# Designing a helical minibinder against a DUF4144 family protein

An exposed hydrophobic side chain is easy to cover, but a carboxylate is costly to bury without a partner. The site considered here, on a DUF4144 family protein from Photobacterium sanguinicancri, presented both kinds of group close together to a 68-residue minibinder. All structures were modeled rather than measured, so every effect on binding is a prediction.

Target sequence: MVSWPAILKLEGDSELTYFASQAQWNDSDDVHQAIYSDEDMLIDVTGKIFKLLEQPTQASLSMPEPVPSSSTIQLRSDNTSLYLDQICDLIKLHQSCIGDCCIAKISFPSIKHAIQSLAPAK

Starting binder: NQLQEAYRRARQLPPERQKELYKRAEEILRERGELDQIDPSLPPLERRLHQQSRIYRLIDEFLREQQQ

This is the structural model for those sequences.
């Protein structure tokens, strides 16, 4: 459902986190240990917004084994999307956060180019 | 992880009570400067995990004291 790569935006933090694939997302322990709010979002290469949801808690109340071996955060699209200019604004704030101040004109030809700009360098 | 255990206990409260306790705990920790001690060079998710661990630990302590 997610079109990778994607970026994670956490409420109150301007630094974005890049994920290249579903496998990378699934293998990140920190992703699945954190608690999320409605303001947190994952934004995919098409600009689609995904909310981060806990697994249902009713079934987990009767846990005979309290080992969180694969507590997977559920990604749910509400069919909303960001436009290119909004994603560029997020990247501008990200660059300011990591010390690249005064980048007033971050511009990309597409959402794909914008998100790929956040990929880790070799 | 103690964060998930503390969170699970807090989740049993009514939602408005959860929000109130979270806000109060965050306020207290900020006044103490304890949220500022988290290493800013950590990735965002690690920073969040450290913040949440401290917040929910304080909520858990508050809940224990209220049962006295």
């Amino acid at each position: 459902m997610v079109s990778w790569p994607a970026i994670l935006k956490l409420e109150g933090d301007s630094e974005l986190t890049y994920f290249a694939s579903q496998a990378q997302w699934n293998d990140s322990d920190d992703v699945h240990q954190a608690i999320y709010s409605d303001e947190d979002m994952l934004i995919d290469v098409t600009g689609k917004i995904f909310k981060l949801l806990e697994q249902p808690t009713q079934a987990s109340l009767s846990m005979p084994e309290p080992v969180p071996s694969s507590s997977t955060i559920q990604l749910r699209s509400d069919n909303t999307s960001l436009y290119l200019d909004q994603i560029c604004d997020l990247i501008k704030l990200h660059q300011s956060c990591i010390g690249d101040c005064c980048i007033a004109k971050i511009s990309f030809p597409s959402i794909k180019h914008a998100i790929q700009s956040l990929a880790p360098a070799k | 992880n103690q964060l998930q255990e503390a969170y699970r206990r807090a989740r049993q409260l009514p939602p408005e009570r959860q929000k109130e306790l979270y806000k109060r705990a965050e306020e207290i920790l900020r006044e103490r400067g304890e949220l500022d001690q988290i290493d800013p060079s950590l990735p965002p998710l690690e920073r969040r995990l450290h913040q949440q661990s401290r917040i929910y630990r304080l909520i858990d302590e508050f809940l224990r004291e209220q049962q006295q």

The binder met the target with its first helix (including positions 3–11) and its third (including positions 44–66). Each trial modified the baseline, the best design up to that point, and was compared with it.

## Trial 1

R8E/P44R/R47L replaced binder Arg8, which lay off the interface, Pro44, which rested against target Glu15, and Arg47, which formed salt bridges with target Asp13 and Glu15. The variant was predicted to bind far worse and had no reliable placement. Removing a cation from this acidic loop may have contributed.

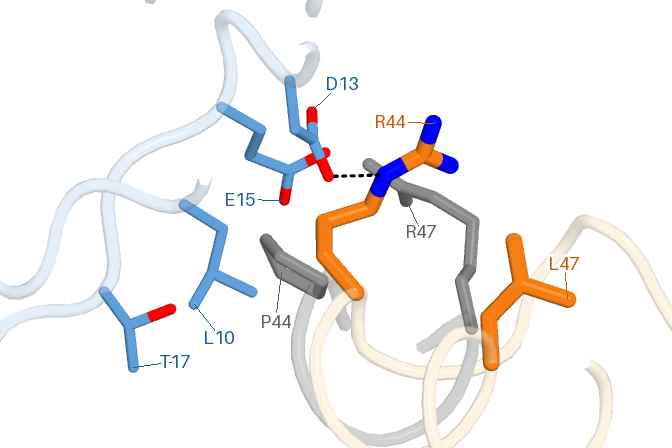
P44R/R47L near target Asp13 and Glu15, with old side chains gray, new ones orange and target residues blue. Only one of the repeated predictions is pictured each time, with dashes for its possible hydrogen bonds; the description keeps to bonds found in a majority of the models.

## Trial 2

Y7T/R8M/L45F changed binder Arg8, Tyr7 and Leu45. Tyr7 lay against target Ile35 and hydrogen-bonded to Glu54, while Leu45 nestled among target Leu8, Leu10, Asp30, Val31 and Tyr36. The variant underperformed in silico. Thr7 only grazed Ile35, and Phe45 reached target Thr17 but lost Leu8, Leu10 and Tyr36, suggesting poorer hydrophobic coverage.

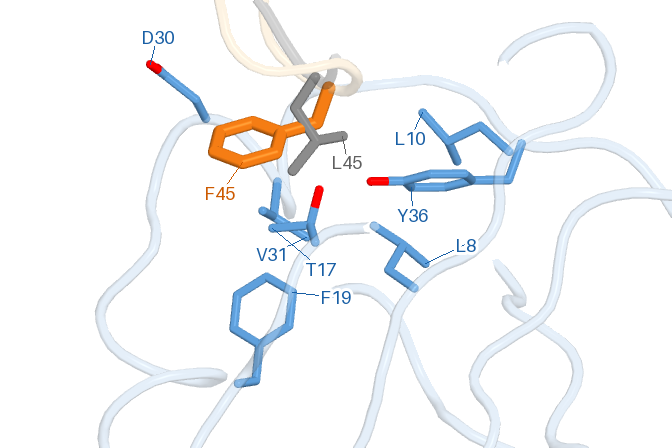
L45F among target Leu8, Leu10, Thr17, Val31 and Tyr36.

## Trial 3

Y7L/R11Q altered binder Tyr7 and Arg11, both partners of target Glu54, the latter through a salt bridge. The pair was predicted to weaken binding. Neither new residue held a contact, and binder Gln4 lost its hydrogen bond to the target Gln33 backbone, so the first helix had probably loosened.

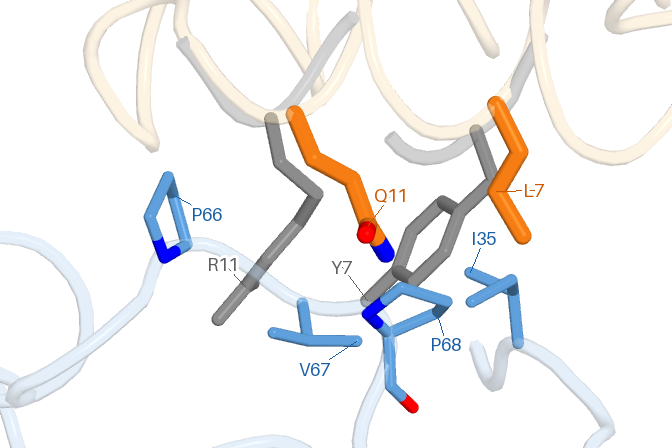
Y7L/R11Q near target Ile35 and Pro66, with the old binder superimposed on the new pose.

## Trial 4

P44K/L45F/R48Y replaced binder Pro44, Leu45 and Arg48. Arg48 had lain along target Leu10, hydrogen-bonded to the Ile35 backbone and paired with Asp40. The set was predicted to be deleterious. Lys44 engaged target Asp13 and Glu15, and Phe45 made broad contact, but Tyr48 reproduced neither polar interaction and binder Arg47 lost Asp13. Those losses plausibly outweighed the gains.

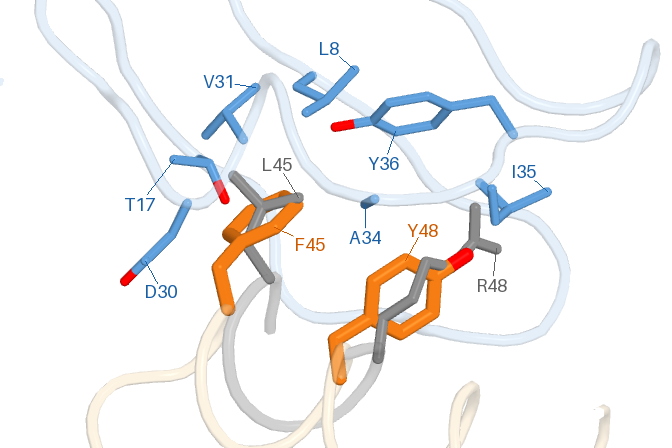
L45F/R48Y beside target Val31, Ala34, Ile35 and Tyr36.

## Trial 5

L3I/P44M/E46L changed binder Leu3, which touched target Ile35, Pro44, beside target Glu15, and Glu46, near the like charge of target Asp30. It underperformed badly in silico, with no dependable binding geometry. Proline suits the start of a helix and may have been missed, but the cause remained unresolved.

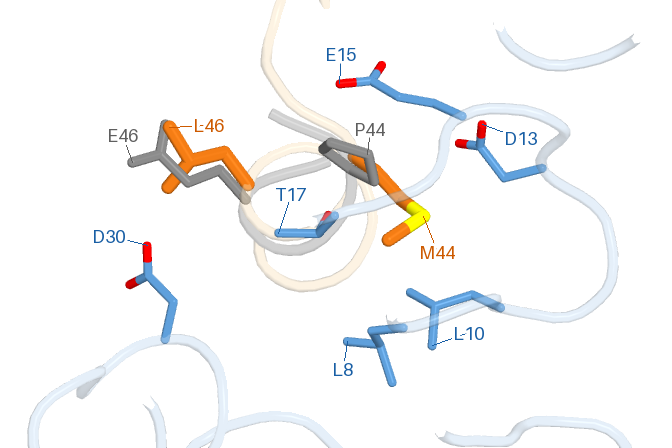
P44M/E46L near target Asp13, Glu15 and Asp30.

## Trial 6

Y7M/L45K/Q52Y replaced binder Tyr7, Leu45 and Gln52, which touched target Ile35 and hydrogen-bonded to its backbone. Predicted binding was far worse, and the complex was poorly defined. Lysine would bring a charge into the largely nonpolar patch around Leu45, one likely penalty.

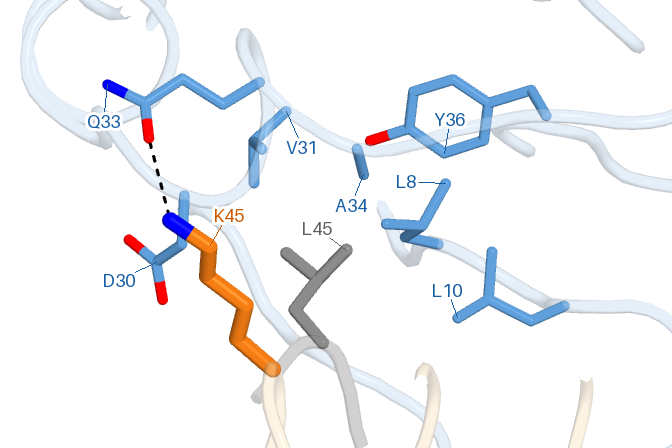
L45K among target Leu8, Leu10, Val31 and Tyr36.

## Trial 7

L45T/R48Q/L49M changed binder Leu45 and Arg48 together with Leu49, which covered target Asp30, Gln33 and Ala34. These substitutions were predicted to be strongly deleterious, and no trustworthy arrangement emerged. Threonine offers less nonpolar surface than leucine and glutamine cannot form a salt bridge, so either could have mattered.

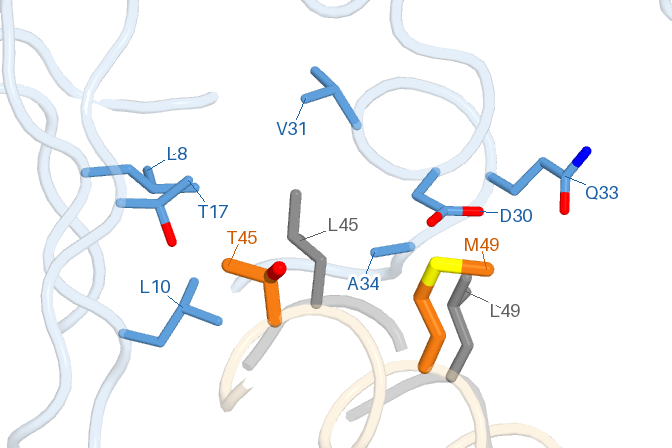
L45T/L49M near target Leu10, Val31 and Ala34, with the variant superimposed on the earlier pose.

## Trial 8

Q4R/Q52N/Q66A replaced three binder glutamines. Gln4 and Gln52 bonded to the backbone of target Gln33 and Ile35, respectively, and Gln66 had no partner. The variant outperformed the baseline in silico and replaced it. Arg4 lay against Gln33, bonded to the target Ala34 backbone and paired with Glu54, while Asn52 preserved the Ile35 interactions. Binder Tyr7 and Arg11 lost their bonds to Glu54. Arginine's reach and charge offered a plausible explanation, although no variant tested it alone.

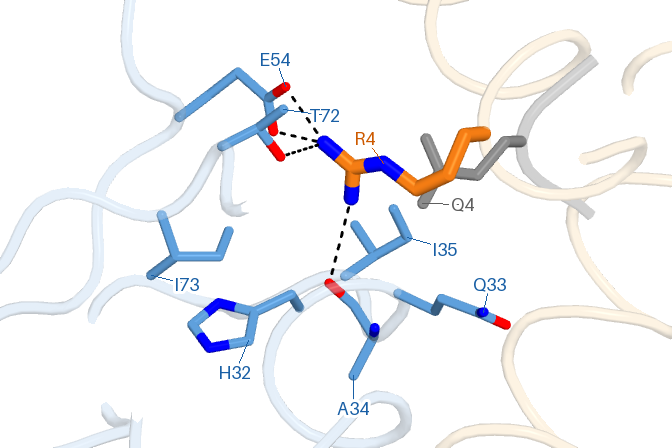
Q4R beside target Gln33, Ala34 and Glu54.

## Trial 9

R4K/Y7W/E46F exchanged binder Arg4, now paired with target Glu54, Tyr7, against target Ile35, and Glu46, near target Asp30. The combination was predicted to bind worse. Yet Lys4 kept the salt bridge and added a backbone bond to target His32, Trp7 touched Ile35 and Glu54, and Phe46 brushed Asp30. The contacts did not explain the decline.

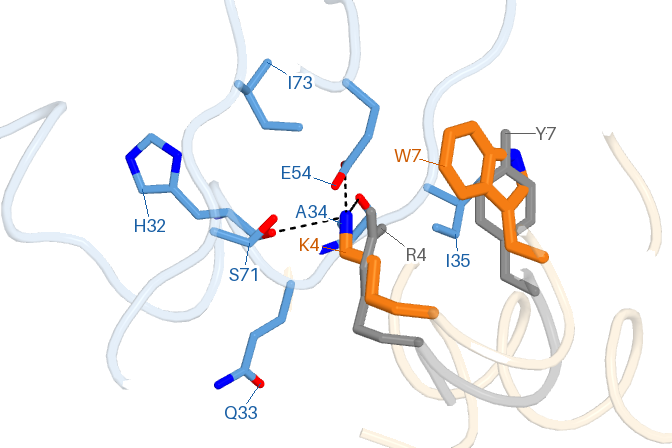
R4K/Y7W near target His32, Ala34, Ile35 and Glu54.

## Trial 10

L3H/R4Q/N52G replaced binder Leu3 and Asn52, both against target Ile35, and Arg4, the partner of target Glu54. The substitutions were predicted to weaken binding greatly. None of the new residues maintained contact, although binder Tyr7 and Arg11 regained Glu54. Uncovering Ile35 was probably costly, and glycine may also have destabilized the helix.

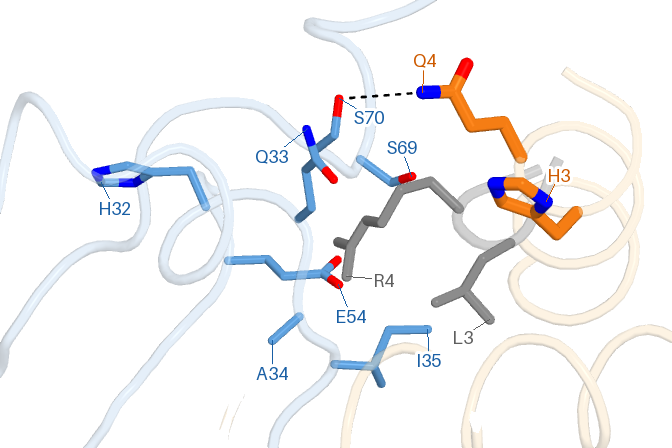
R4Q/L3H near target Gln33, Ile35 and Glu54.

## Trial 11

L49I/H50A/N52D changed binder Leu49, over target Asp30, Gln33 and Ala34, the noncontacting His50, and Asn52, bonded to target Ile35. The set was predicted to be roughly neutral and was not retained. Ile49 kept leucine's contacts. Asp52, whose carboxylate cannot donate a hydrogen bond, lost the backbone interaction, and binder Tyr56 left Ile35. A new bond from binder Arg4 to the target His32 backbone may have compensated.

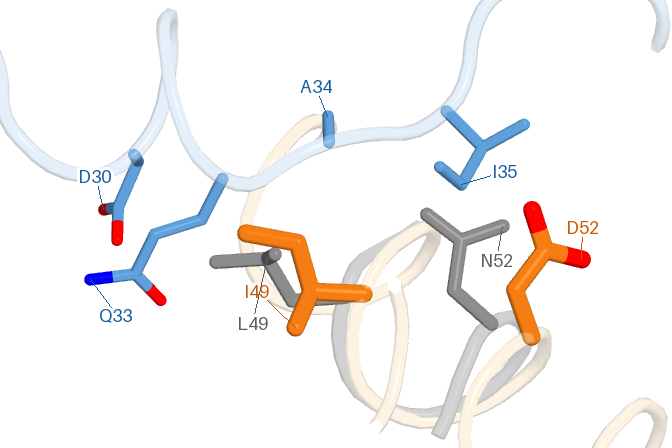
L49I/N52D beside target Asp30, Gln33, Ala34 and Ile35.

## Trial 12

R47M/R48N/L49Y replaced binder Leu49 and the arginines paired with target Asp13, Glu15 and Asp40. The variant fell far short of the baseline in silico and could not be positioned with confidence. Leaving those carboxylates unpaired was a likely cause, though the bulk of Tyr49 might also have interfered.

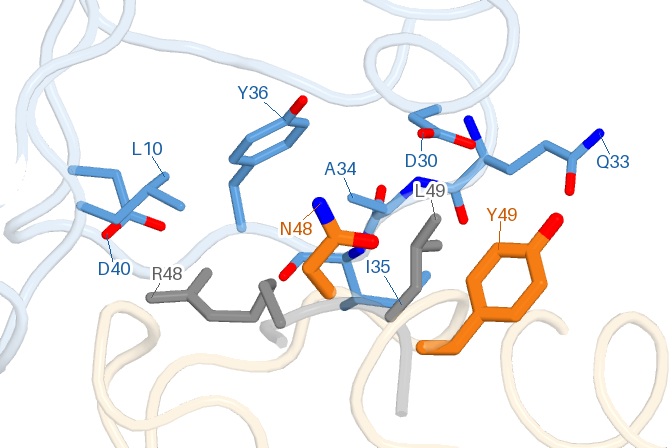
R48N/L49Y near target Ala34, Ile35 and Asp40, with the variant superimposed on the earlier pose.

## Trial 13

E46M/L49I/L63I changed binder Glu46 and Leu49, both by target Asp30, and Leu63, off the interface. The combination was predicted to strengthen binding and became the baseline. Met46 rested against Asp30, and Ile49 again matched leucine's contacts. Relief of charge repulsion was a reasonable inference, but not a sufficient rule, since leucine and phenylalanine at 46 had appeared in underperforming combinations.

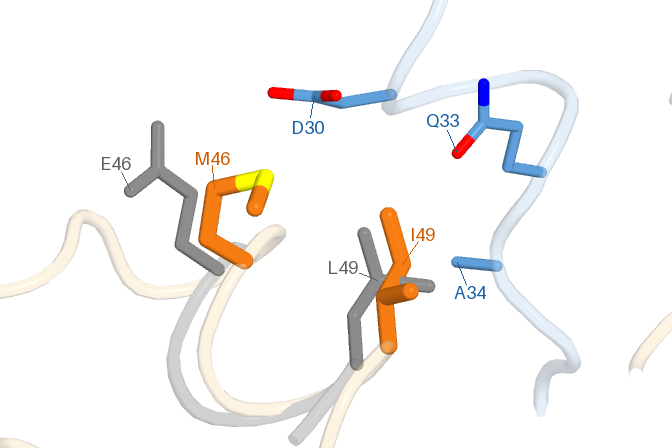
L49I/E46M against target Asp30, Gln33 and Ala34.

## Trial 14

R11H/P44K/N52M replaced binder Arg11, by then only skimming target Glu54 and Thr57, along with Pro44 at target Glu15 and Asn52 at target Ile35. It was predicted to bind much worse, and its placement was uncertain. Losing the Asn52 hydrogen bond seemed an incomplete explanation, because trial 11 had tolerated that loss. Methionine's bulk or the missing proline may have contributed.

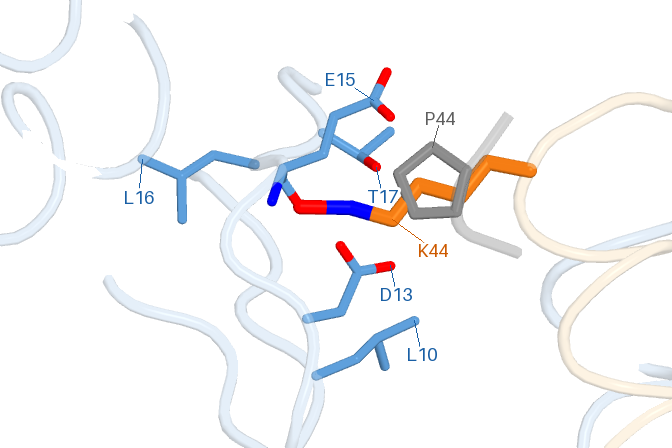
P44K near target Asp13 and Glu15.

## Trial 15

L45H/R48L/I49V altered binder Leu45 in its hydrophobic patch, Ile49 over target Asp30, Gln33 and Ala34, and Arg48, which paired with target Asp40 and now bonded to the backbones of both Glu11 and Ile35. The set was predicted to be severely deleterious. His45 retained only target Asp30 and Val31, Leu48 made only nonpolar contacts, and Val49 lost Asp30. Packing and polar anchoring had apparently suffered together.

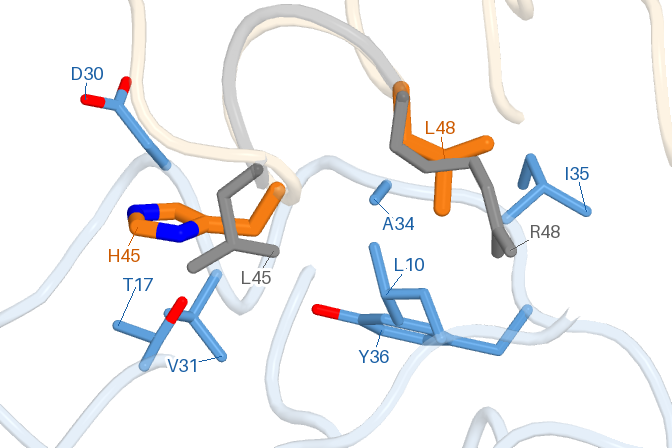
L45H/R48L among target Leu10, Val31, Ala34 and Tyr36.

## Trial 16

R4N/L45K/R48K changed binder Leu45, Arg48 and Arg4, which bonded to target Ala34, Glu54 and now Ser71. The variant underperformed by a wide margin in silico, without a credible docked structure. Lys48 kept the charge but lacked arginine's branched array of hydrogen-bond donors. Its effect could not be separated from those of a shortened residue 4 and a charged residue 45.

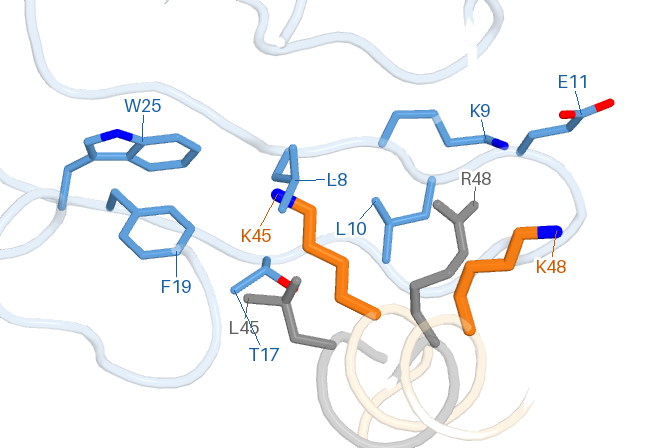
R4N/L45K/R48K shown at positions 45 and 48 near target Leu8, Leu10 and Glu11, with the variant superimposed on the earlier pose.

## Trial 17

N1S/L29V replaced binder Asn1, which grazed target Gln33, and Leu29, away from the interface in the second helix. The pair was predicted to be beneficial and was retained. Neither new residue held a target contact, and binder Leu45 lost target Leu10, so the contacts did not account for the gain.

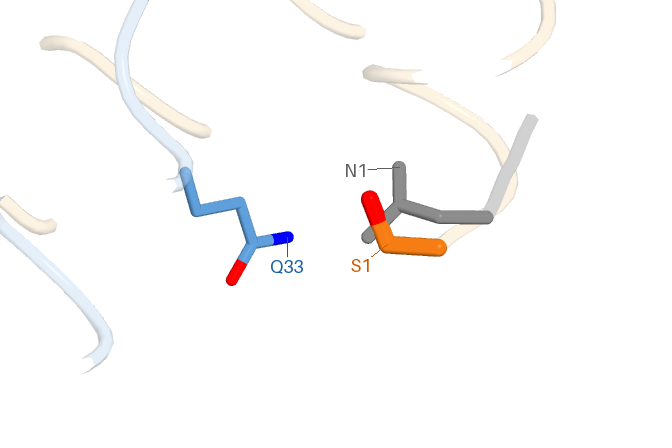
N1S near target Gln33.

## What the target wants from a binder

The best design carried N1S/Q4R/L29V/E46M/L49I/Q52N/L63I/Q66A. It far outperformed the starting binder in silico and had a confidently modeled interface.

Final binder: SQLREAYRRARQLPPERQKELYKRAEEIVRERGELDQIDPSLPPLMRRIHQNSRIYRLIDEFIREAQQ

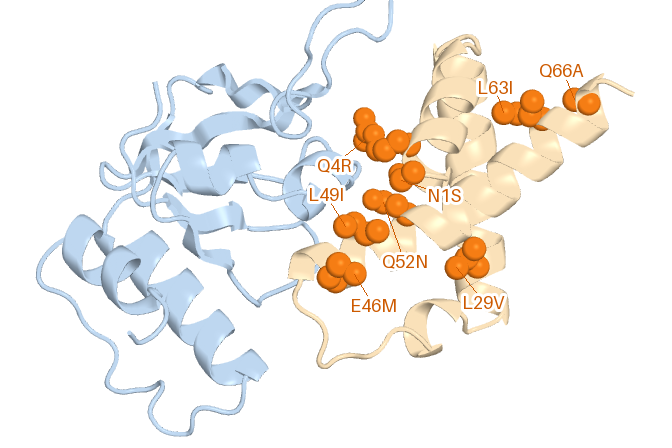
The final complex, with the target pale blue, the binder pale orange and side chains that differ from the start as orange spheres.

Because substitutions were tested in groups, individual preferences remain inferences. The predictions favor a nonpolar center on the binder, with Leu45 against target Leu8, Val31 and Tyr36, isoleucine or leucine at 49 over target Ala34, and Leu3, Tyr7 and Tyr56 around target Ile35.

Around that center, they favor binder arginines facing target carboxylates: Arg47 at Asp13 and Glu15, Arg48 at Asp40 and Arg4 at Glu54. Arg4, Arg48 and an amide at 52 also hydrogen-bond to the target backbone. Binder Pro44 is best kept, and methionine appears preferable to glutamate at 46, beside target Asp30.

The predictions argue against polar or aromatic residues at binder position 45, replacing Arg47 or Arg48, and stripping the cover from target Ile35. Added contacts alone did not ensure better predicted binding.